# A nanobody against a DUF126 domain-containing protein

An arginine, with a tyrosine beside it, stands in a loop of the target, a DUF126 domain-containing protein from Pseudomonadota. The site also takes in a glycine-rich loop and a helix bearing a tryptophan. All structures and changes in binding described here are computed, and none is measured.

Target sequence: MQSPTLSLTGGRGMGAPVRGPALVSGQGFGFRYDLDSTTGVISNRDHDLYGEELAGRVLVFTKPKGGMAASWALASLRDRGIAPLAIVFREASPIFAQGALFSGLPIMHMLEGDPCALIRTGDDVALYPTEGRIDIFR

Starting nanobody: QVQLVESGGGLVQSGDSLRLSCTASGRSVSAMLMGWYRQAPGKRRELVADIFKSGNTKYADSVKGRFTISRDNTKDTVYLQMNSLKPEDTAVYYCNAEDEELEEEYWGKGTQVTVSS

Computed backbone of the complex, before any changes:
């Protein structure tokens, strides 16, 4: 049995367990504000992840930006085969949470530790949204 | 509290132009991310154009070069100039506003645009 290097607990979330490489920011994220939804690439030049691809990654951001439009952006990314695996937010937003639920994307937030500080880009992370747990393997 | 009212839709022929207007009340258009979405029958609502608080704009690939989003802060109005219209542009067009400070999102009722061959 492989033991994680670190676990974050006490979170809340929805969606199926997923595992993959992390992409971590010290900033917030919004599908309309920061992303080119055709390419799946962060297009906001002022974002610390400018130029990064979201596809196949577990995203970690401080807070969501925007609302219901996120569900349509995610559906578009899925249709193109470039959707992320999941999103983890340090903070929650009611209007984004509703949009993410409709999209079916695994989401987690309100972990007891700060995921933006404790997870590093490239970490192998396993998310258990309904258990409120993230396991980190380094 | 914020209300968005669209106008300017109608029936036009392929190649024609239309200008849609969206007038906001309750908060300045310069204080929000404003945008236009459209939904054709049987399809998902999709982004057409955004205008950010900074004045920067974004467009869907299908409308680049044909559509222009702009705003007039003195009239609290955002416009969508639609040139070289095609039958595939037929849809209900919705105005959207996101107020990041208040964490609120607003939608208009939509205006129908129909482009005949």
């Amino acid at each position: 049995m492989q033991s994680p290097t670190l676990s974050l607990t006490g979170g809340r979330g929805m969606g199926a367990p997923v595992r993959g490489p992390a992409l971590v920011s010290g900033q917030g994220f919004g599908f309309r504000y920061d992303l080119d939804s055709t390419t799946g690439v962060i297009s906001n030049r002022d974002h610390d992840l400018y130029g990064e691809e979201l596809a196949g990654r577990v995203l970690v951001f401080t807070k969501p930006k925007g609302g219901m439009a996120a569900s349509w952006a995610l559906a578009s990314l899925r249709d193109r085969g470039i959707a992320p695996l999941a999103i983890v937010f340090r903070e929650a937003s009611p209007i984004f949470a509703q949009g993410a639920l409709f999209s079916g994307l695994p989401i987690m937030h309100m972990l007891e530790g700060d995921p933006c500080a404790l997870i590093r880009t490239g970490d192998d992370v396993a998310l258990y949204p309904t258990e409120g747990r993230i396991d980190i393997f380094r | 509290q914020v209300q968005l009212v669209e106008s300017g839709g109608g029936l036009v022929q392929s190649g024609d132009s239309l200008r849609l207007s969206c007038t906001a009340s309750g908060r300045s258009v310069s204080a929000m991310l404003m945008g236009w979405y459209r939904q054709a029958p049987g399809k998902r609502r999709e982004l057409v154009a955004d205008i950010f608080k900074s004045g920067n704009t974004k467009y869907a690939d299908s409308v680049k070069g044909r559509f222009t989003i702009s705003r007039d802060n003195t009239k609290d109005t955002v416009y969508l100039q639609m040139n070289s219209l095609k039958p595939e542009d037929t849809a209900v067009y919705y105005c959207n506003a996101e107020d990041e400070e208040l964490e609120e999102e607003y939608w208009g009722k939509g205006t129908q645009v129909t482009v005949s061959s």

Residues are numbered sequentially along each chain, without an antibody numbering scheme. At the start, binder D50 and E98 form salt bridges with target R32, and the binder's framework rests against target W72. Each round mutates the binder, beginning from the best design so far.

## The CDR2 and CDR3 loops

Round 1. What happens with F52L and K58M in CDR2, plus D99N and L102F in CDR3?

Result: Predicted affinity is much higher, and all four are kept. The pose shifts. Binder L52 meets target R32 and Y33, where phenylalanine met only R32. M58 trades lysine's hydrogen bond to the target L35 backbone for packing against R32 and A73. Previously without steady contacts, position 99 now grazes target Y33 and G66, and position 102 lies against G66 and G67. Better nonpolar packing may help, but this round cannot credit any one mutation.

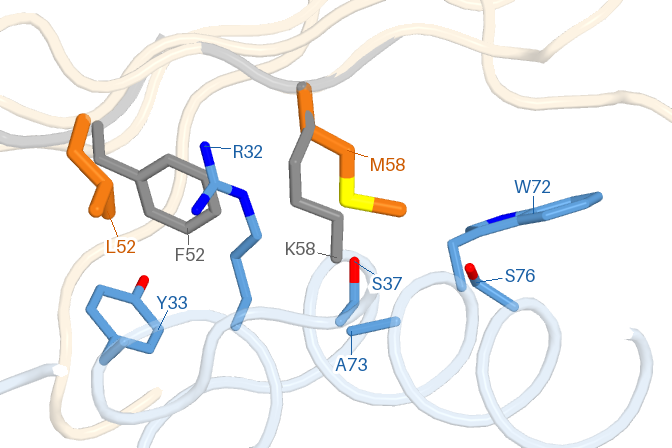
K58M and F52L near target R32, Y33 and A73, with the old binder laid onto the new pose, old side chains gray, new ones orange and target residues blue. In every panel, a dashed line is a polar contact in that particular model; the text goes by what most predictions agree on, which may be fewer bonds.

Round 2. How do L52K, K53S, T57P and M58L, all in CDR2, fare?

Result: The predicted effect is negative, so they are dropped. Binder K52 hydrogen-bonds to the target R32 backbone, but loses Y33 and brings two positive charges together. L58 loses target A73, while contacts at binder positions 53 and 57 are unchanged. Repulsion and thinner packing are plausible causes.

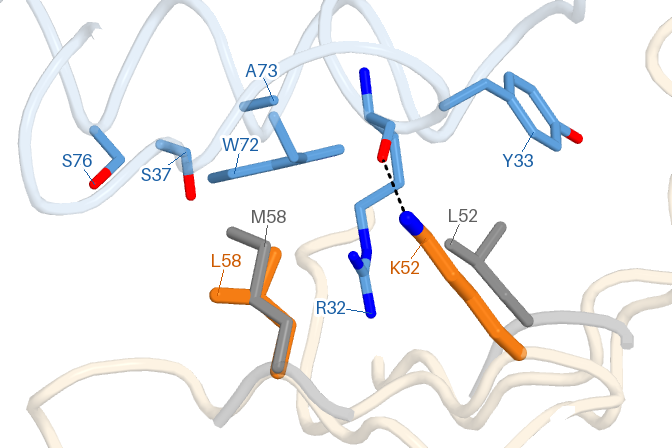
M58L and L52K near target R32, Y33 and A73.

Round 3. What does the charge reversal E100K do in CDR3?

Result: It is predicted to destabilize the complex severely and is discarded. Binder E100 lies against target Y33 and shares a backbone hydrogen bond with G66. The variant cannot be placed reliably, so repulsion from nearby target K65 is only an inference.

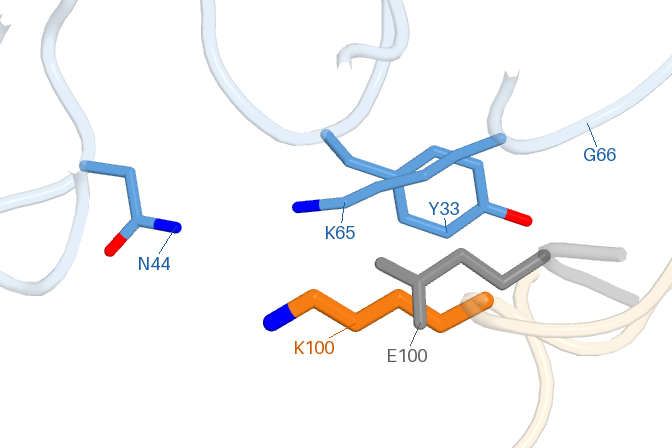
E100K near target Y33, K65 and G66.

Round 4. What follows from S54D in CDR2?

Result: This is a better predicted binder and becomes the best design so far. Neither serine nor aspartate touches the target steadily, so the contacts do not explain the gain.

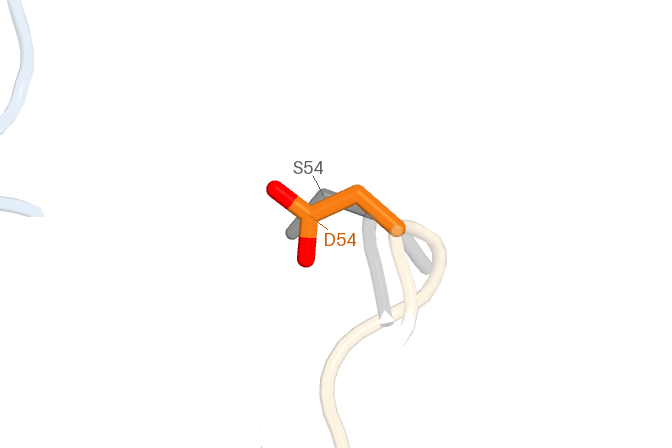
S54D, with no target residue close enough to draw.

Round 5. How do L52M, T57G and M58L in CDR2 combine with E103D in CDR3?

Result: Predicted affinity is much lower, and the set is dropped. Binder M52 keeps target Y33 but loses R32, G57 loses a faint touch on R32, and L58 only skims R32 and leaves A73. Position 103 still has no steady contact. Less packing around the arginine may outweigh the polar bonds it gains from binder N96 and E98.

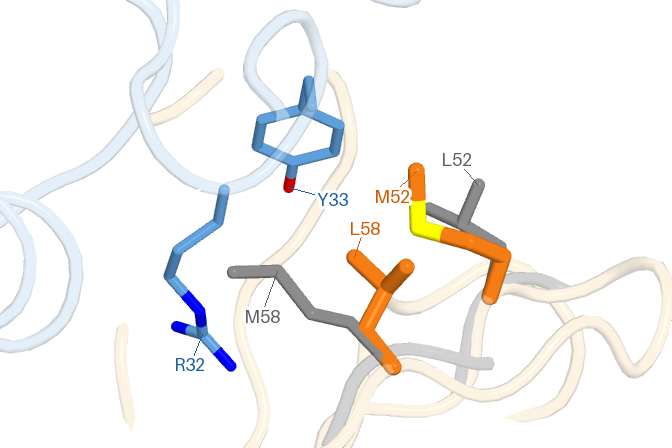
M58L and L52M near target R32 and Y33, with the old binder laid onto the new pose.

Round 6. What does E103D do alone?

Result: Predicted affinity is essentially unchanged, and it is not adopted. Neither acid makes a steady target contact, which suggests that the previous round's loss comes from CDR2.

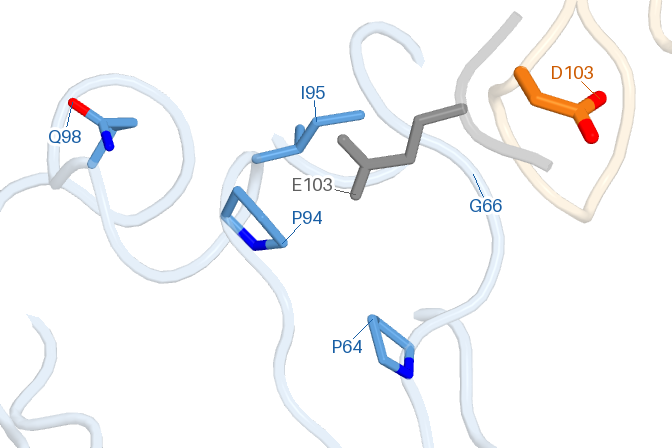
E103D near target P64, G66 and I95.

Round 7. What about L52V and M58I in CDR2, with E100I and E103K in CDR3?

Result: The variant is a far poorer predicted binder and is set aside. No dependable pose emerges. It alters two side chains that lie against target R32 and removes binder E100, which in the best design so far forms a salt bridge with target K65. Either could matter.

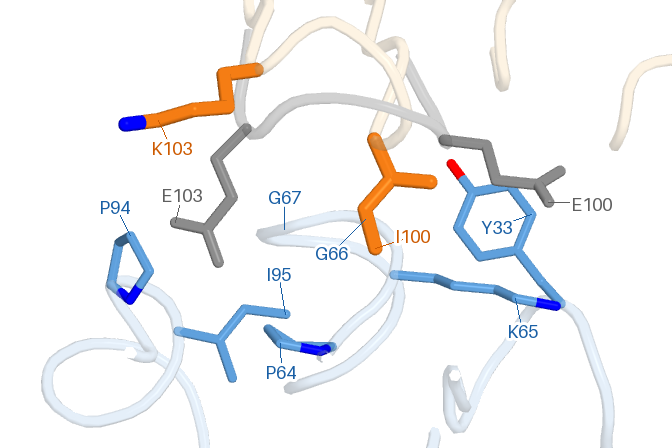
E100I and E103K near target Y33, K65 and G66, with the variant laid onto the earlier pose.

Round 8. How does N56T in CDR2 affect the complex?

Result: It is expected to reduce affinity, so N56 stays. Asparagine hydrogen-bonds to target R32 through both backbone and side chain. Threonine keeps only the backbone bond, probably because its hydroxyl cannot reach as far as the amide.

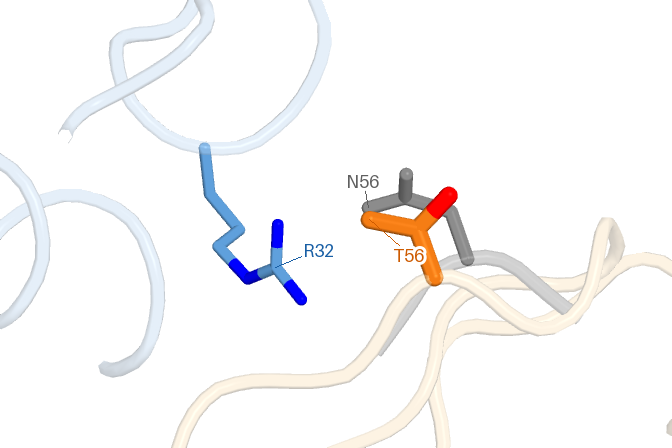
N56T beside target R32.

## CDR3 and the target's glycine-rich loop

Round 9. What is the effect of E98S in CDR3?

Result: The predicted effect is strongly negative, and E98 stays. The glutamate hydrogen-bonds to target Y33 and to the backbone of G67, M68 and A69, while lying along G66 and G67. Serine retains only the Y33 bond. Backbone NH groups at the start of a helix suit a carboxylate, which likely explains the loss.

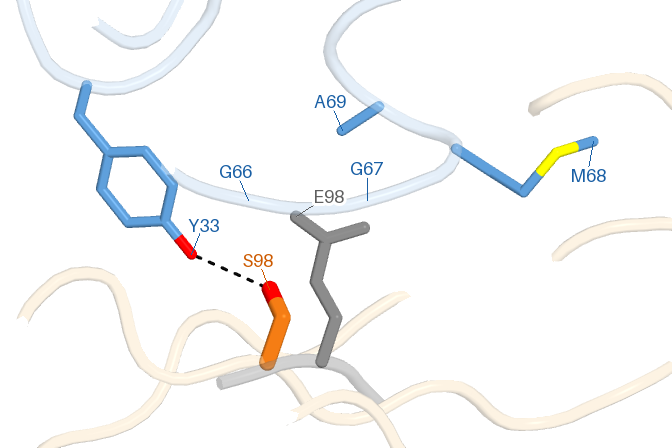
E98S near target Y33, G67, M68 and A69.

Round 10. What happens when N99D restores the starting residue in CDR3?

Result: Predicted affinity is far lower, so N99 remains. The asparagine only brushes target Y33 and G66, yet the aspartate variant has no reliable pose. Such light contacts do not explain the drop, though a charge between binder E98 and E100 might disturb the loop.

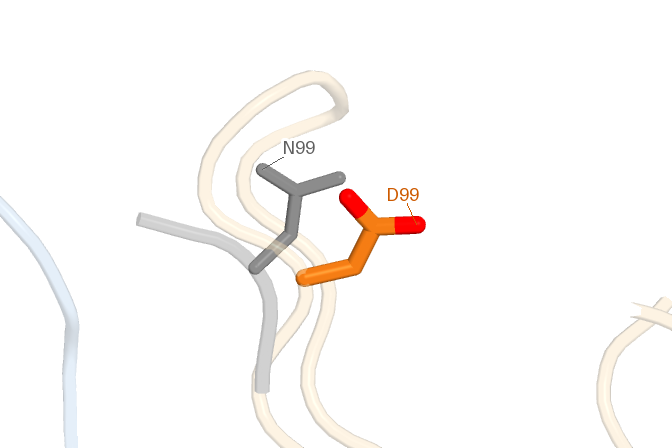
N99D, with the variant laid onto the earlier pose and no target residue close enough to draw.

Round 11. How does E98T compare with the best design so far?

Result: It is predicted to destabilize the complex greatly and is dropped. Like serine, threonine keeps the bond to target Y33 but loses those to the G67–A69 backbone. Binder E100 also loses its bonds to target K65 and G66, suggesting that E98 helps position its neighbours.

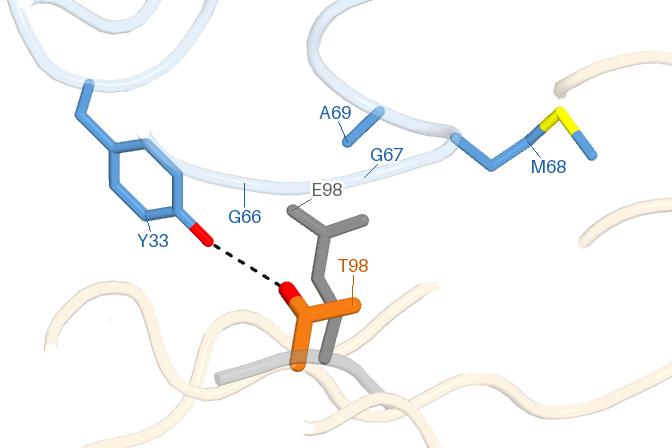
E98T near target Y33 and G66 through A69.

Round 12. What comes of removing a CDR3 side chain with E103G?

Result: It is expected to enhance affinity and is carried forward. Glutamate has no steady contact, whereas glycine lightly touches target G66, G67 and I95. Since aspartate makes no difference here, glycine's small size or flexibility may let the loop settle closer.

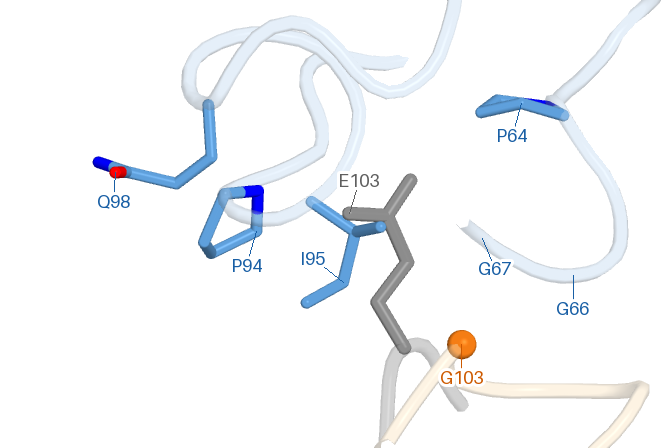
E103G near target G66, G67 and I95.

## Across the three CDRs

Round 13. What does K53R do in CDR2?

Result: The predicted effect is neutral, and K53 stays. Both residues are positive, and neither contacts the target steadily.

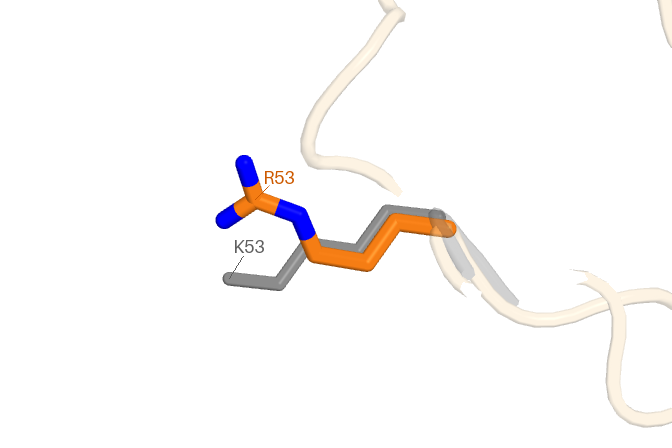
K53R, with no target residue close enough to draw.

Round 14. How does L52P in CDR2 fare alongside E100R, F102H and G103S in CDR3?

Result: Predicted affinity is much lower, and none is kept. Binder P52 loses target Y33 and only grazes R32. R100 keeps target Y33 and the G66 backbone bond but loses K65. H102 meets target G66 and P94, where phenylalanine by now only skims I95, and S103 loses glycine's light contacts. Binder N56 also loses its side-chain bond to R32. The cause cannot be isolated.

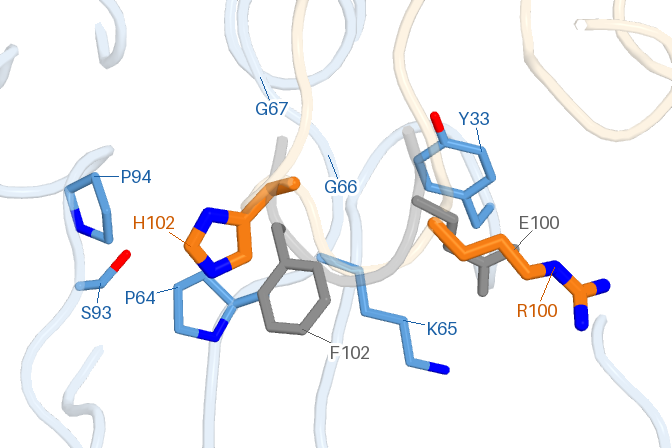
E100R and F102H near target Y33, K65, G66 and P94.

Round 15. What is the outcome of L33M in CDR1?

Result: The variant is a much poorer predicted binder, so leucine stays. Binder L33 touches target Y33, while methionine reaches R32 and A69 as well. The added contacts do not explain the loss, though the longer side chain might crowd its neighbours.

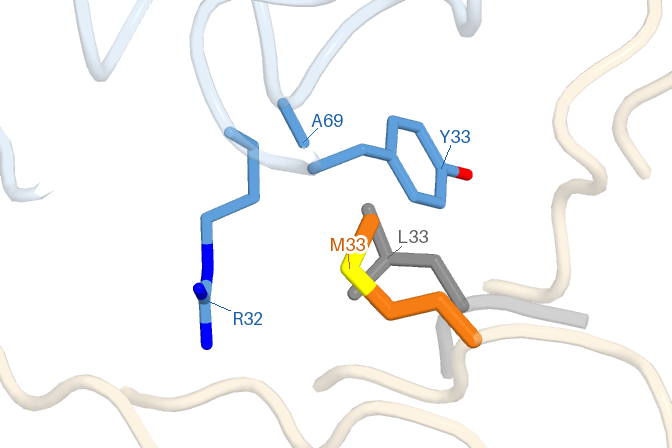
L33M near target R32, Y33 and A69.

Round 16. What does an aromatic ring do in CDR3, with E98Y?

Result: It is expected to reduce affinity sharply and is discarded. The model finds no trustworthy pose. Like serine and threonine, tyrosine lacks the carboxylate that binds the target G67–A69 backbone, and its bulk may add a clash.

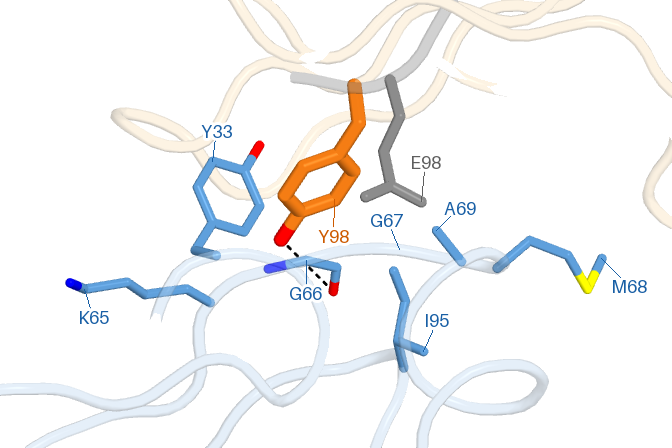
E98Y near target Y33, G67, M68 and A69.

## The whole interface

The best design overall comes from round 12 and carries F52L, S54D, K58M, D99N, L102F and E103G. Its predicted affinity is much higher than at the start, and its interface is modelled with confidence.

Final nanobody: QVQLVESGGGLVQSGDSLRLSCTASGRSVSAMLMGWYRQAPGKRRELVADILKDGNTMYADSVKGRFTISRDNTKDTVYLQMNSLKPEDTAVYYCNAENEEFGEEYWGKGTQVTVSS

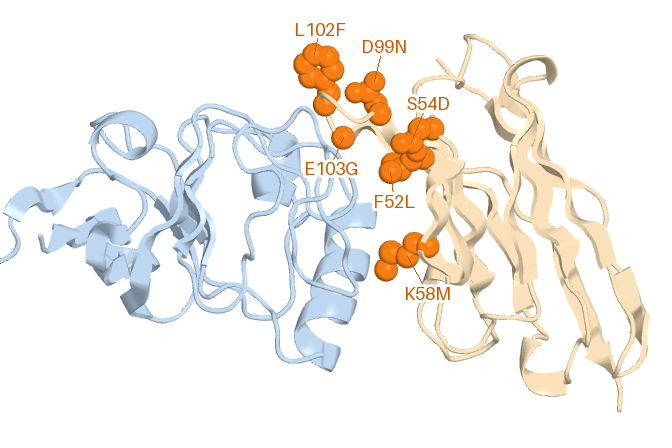
The final complex, with the target pale blue, the binder pale orange and side chains that differ from the start as orange spheres.

Along the target's K63–A69 stretch, the predictions favor acidic binder residues: E98 bonded to the backbone, E100 beside K65 and a neutral N99 between them. Binder E101 pairs with target K63 and E105 bonds to the M68 backbone, though neither is tested. Glycine is preferred to an acid at position 103.

Around target R32 and Y33, they favor a salt bridge from binder D50, hydrogen bonds from N56 and nonpolar packing from L33, L52 and M58. D50 is untested, and positions 52 and 58 change only in groups. Binder Y37, E46 and L47, also untested, cover target W72, and D54 helps without a steady contact.

The predictions argue against replacing binder E98 with a short or aromatic residue, or placing aspartate at 99, a positive charge at 100, threonine at 56 or methionine at 33.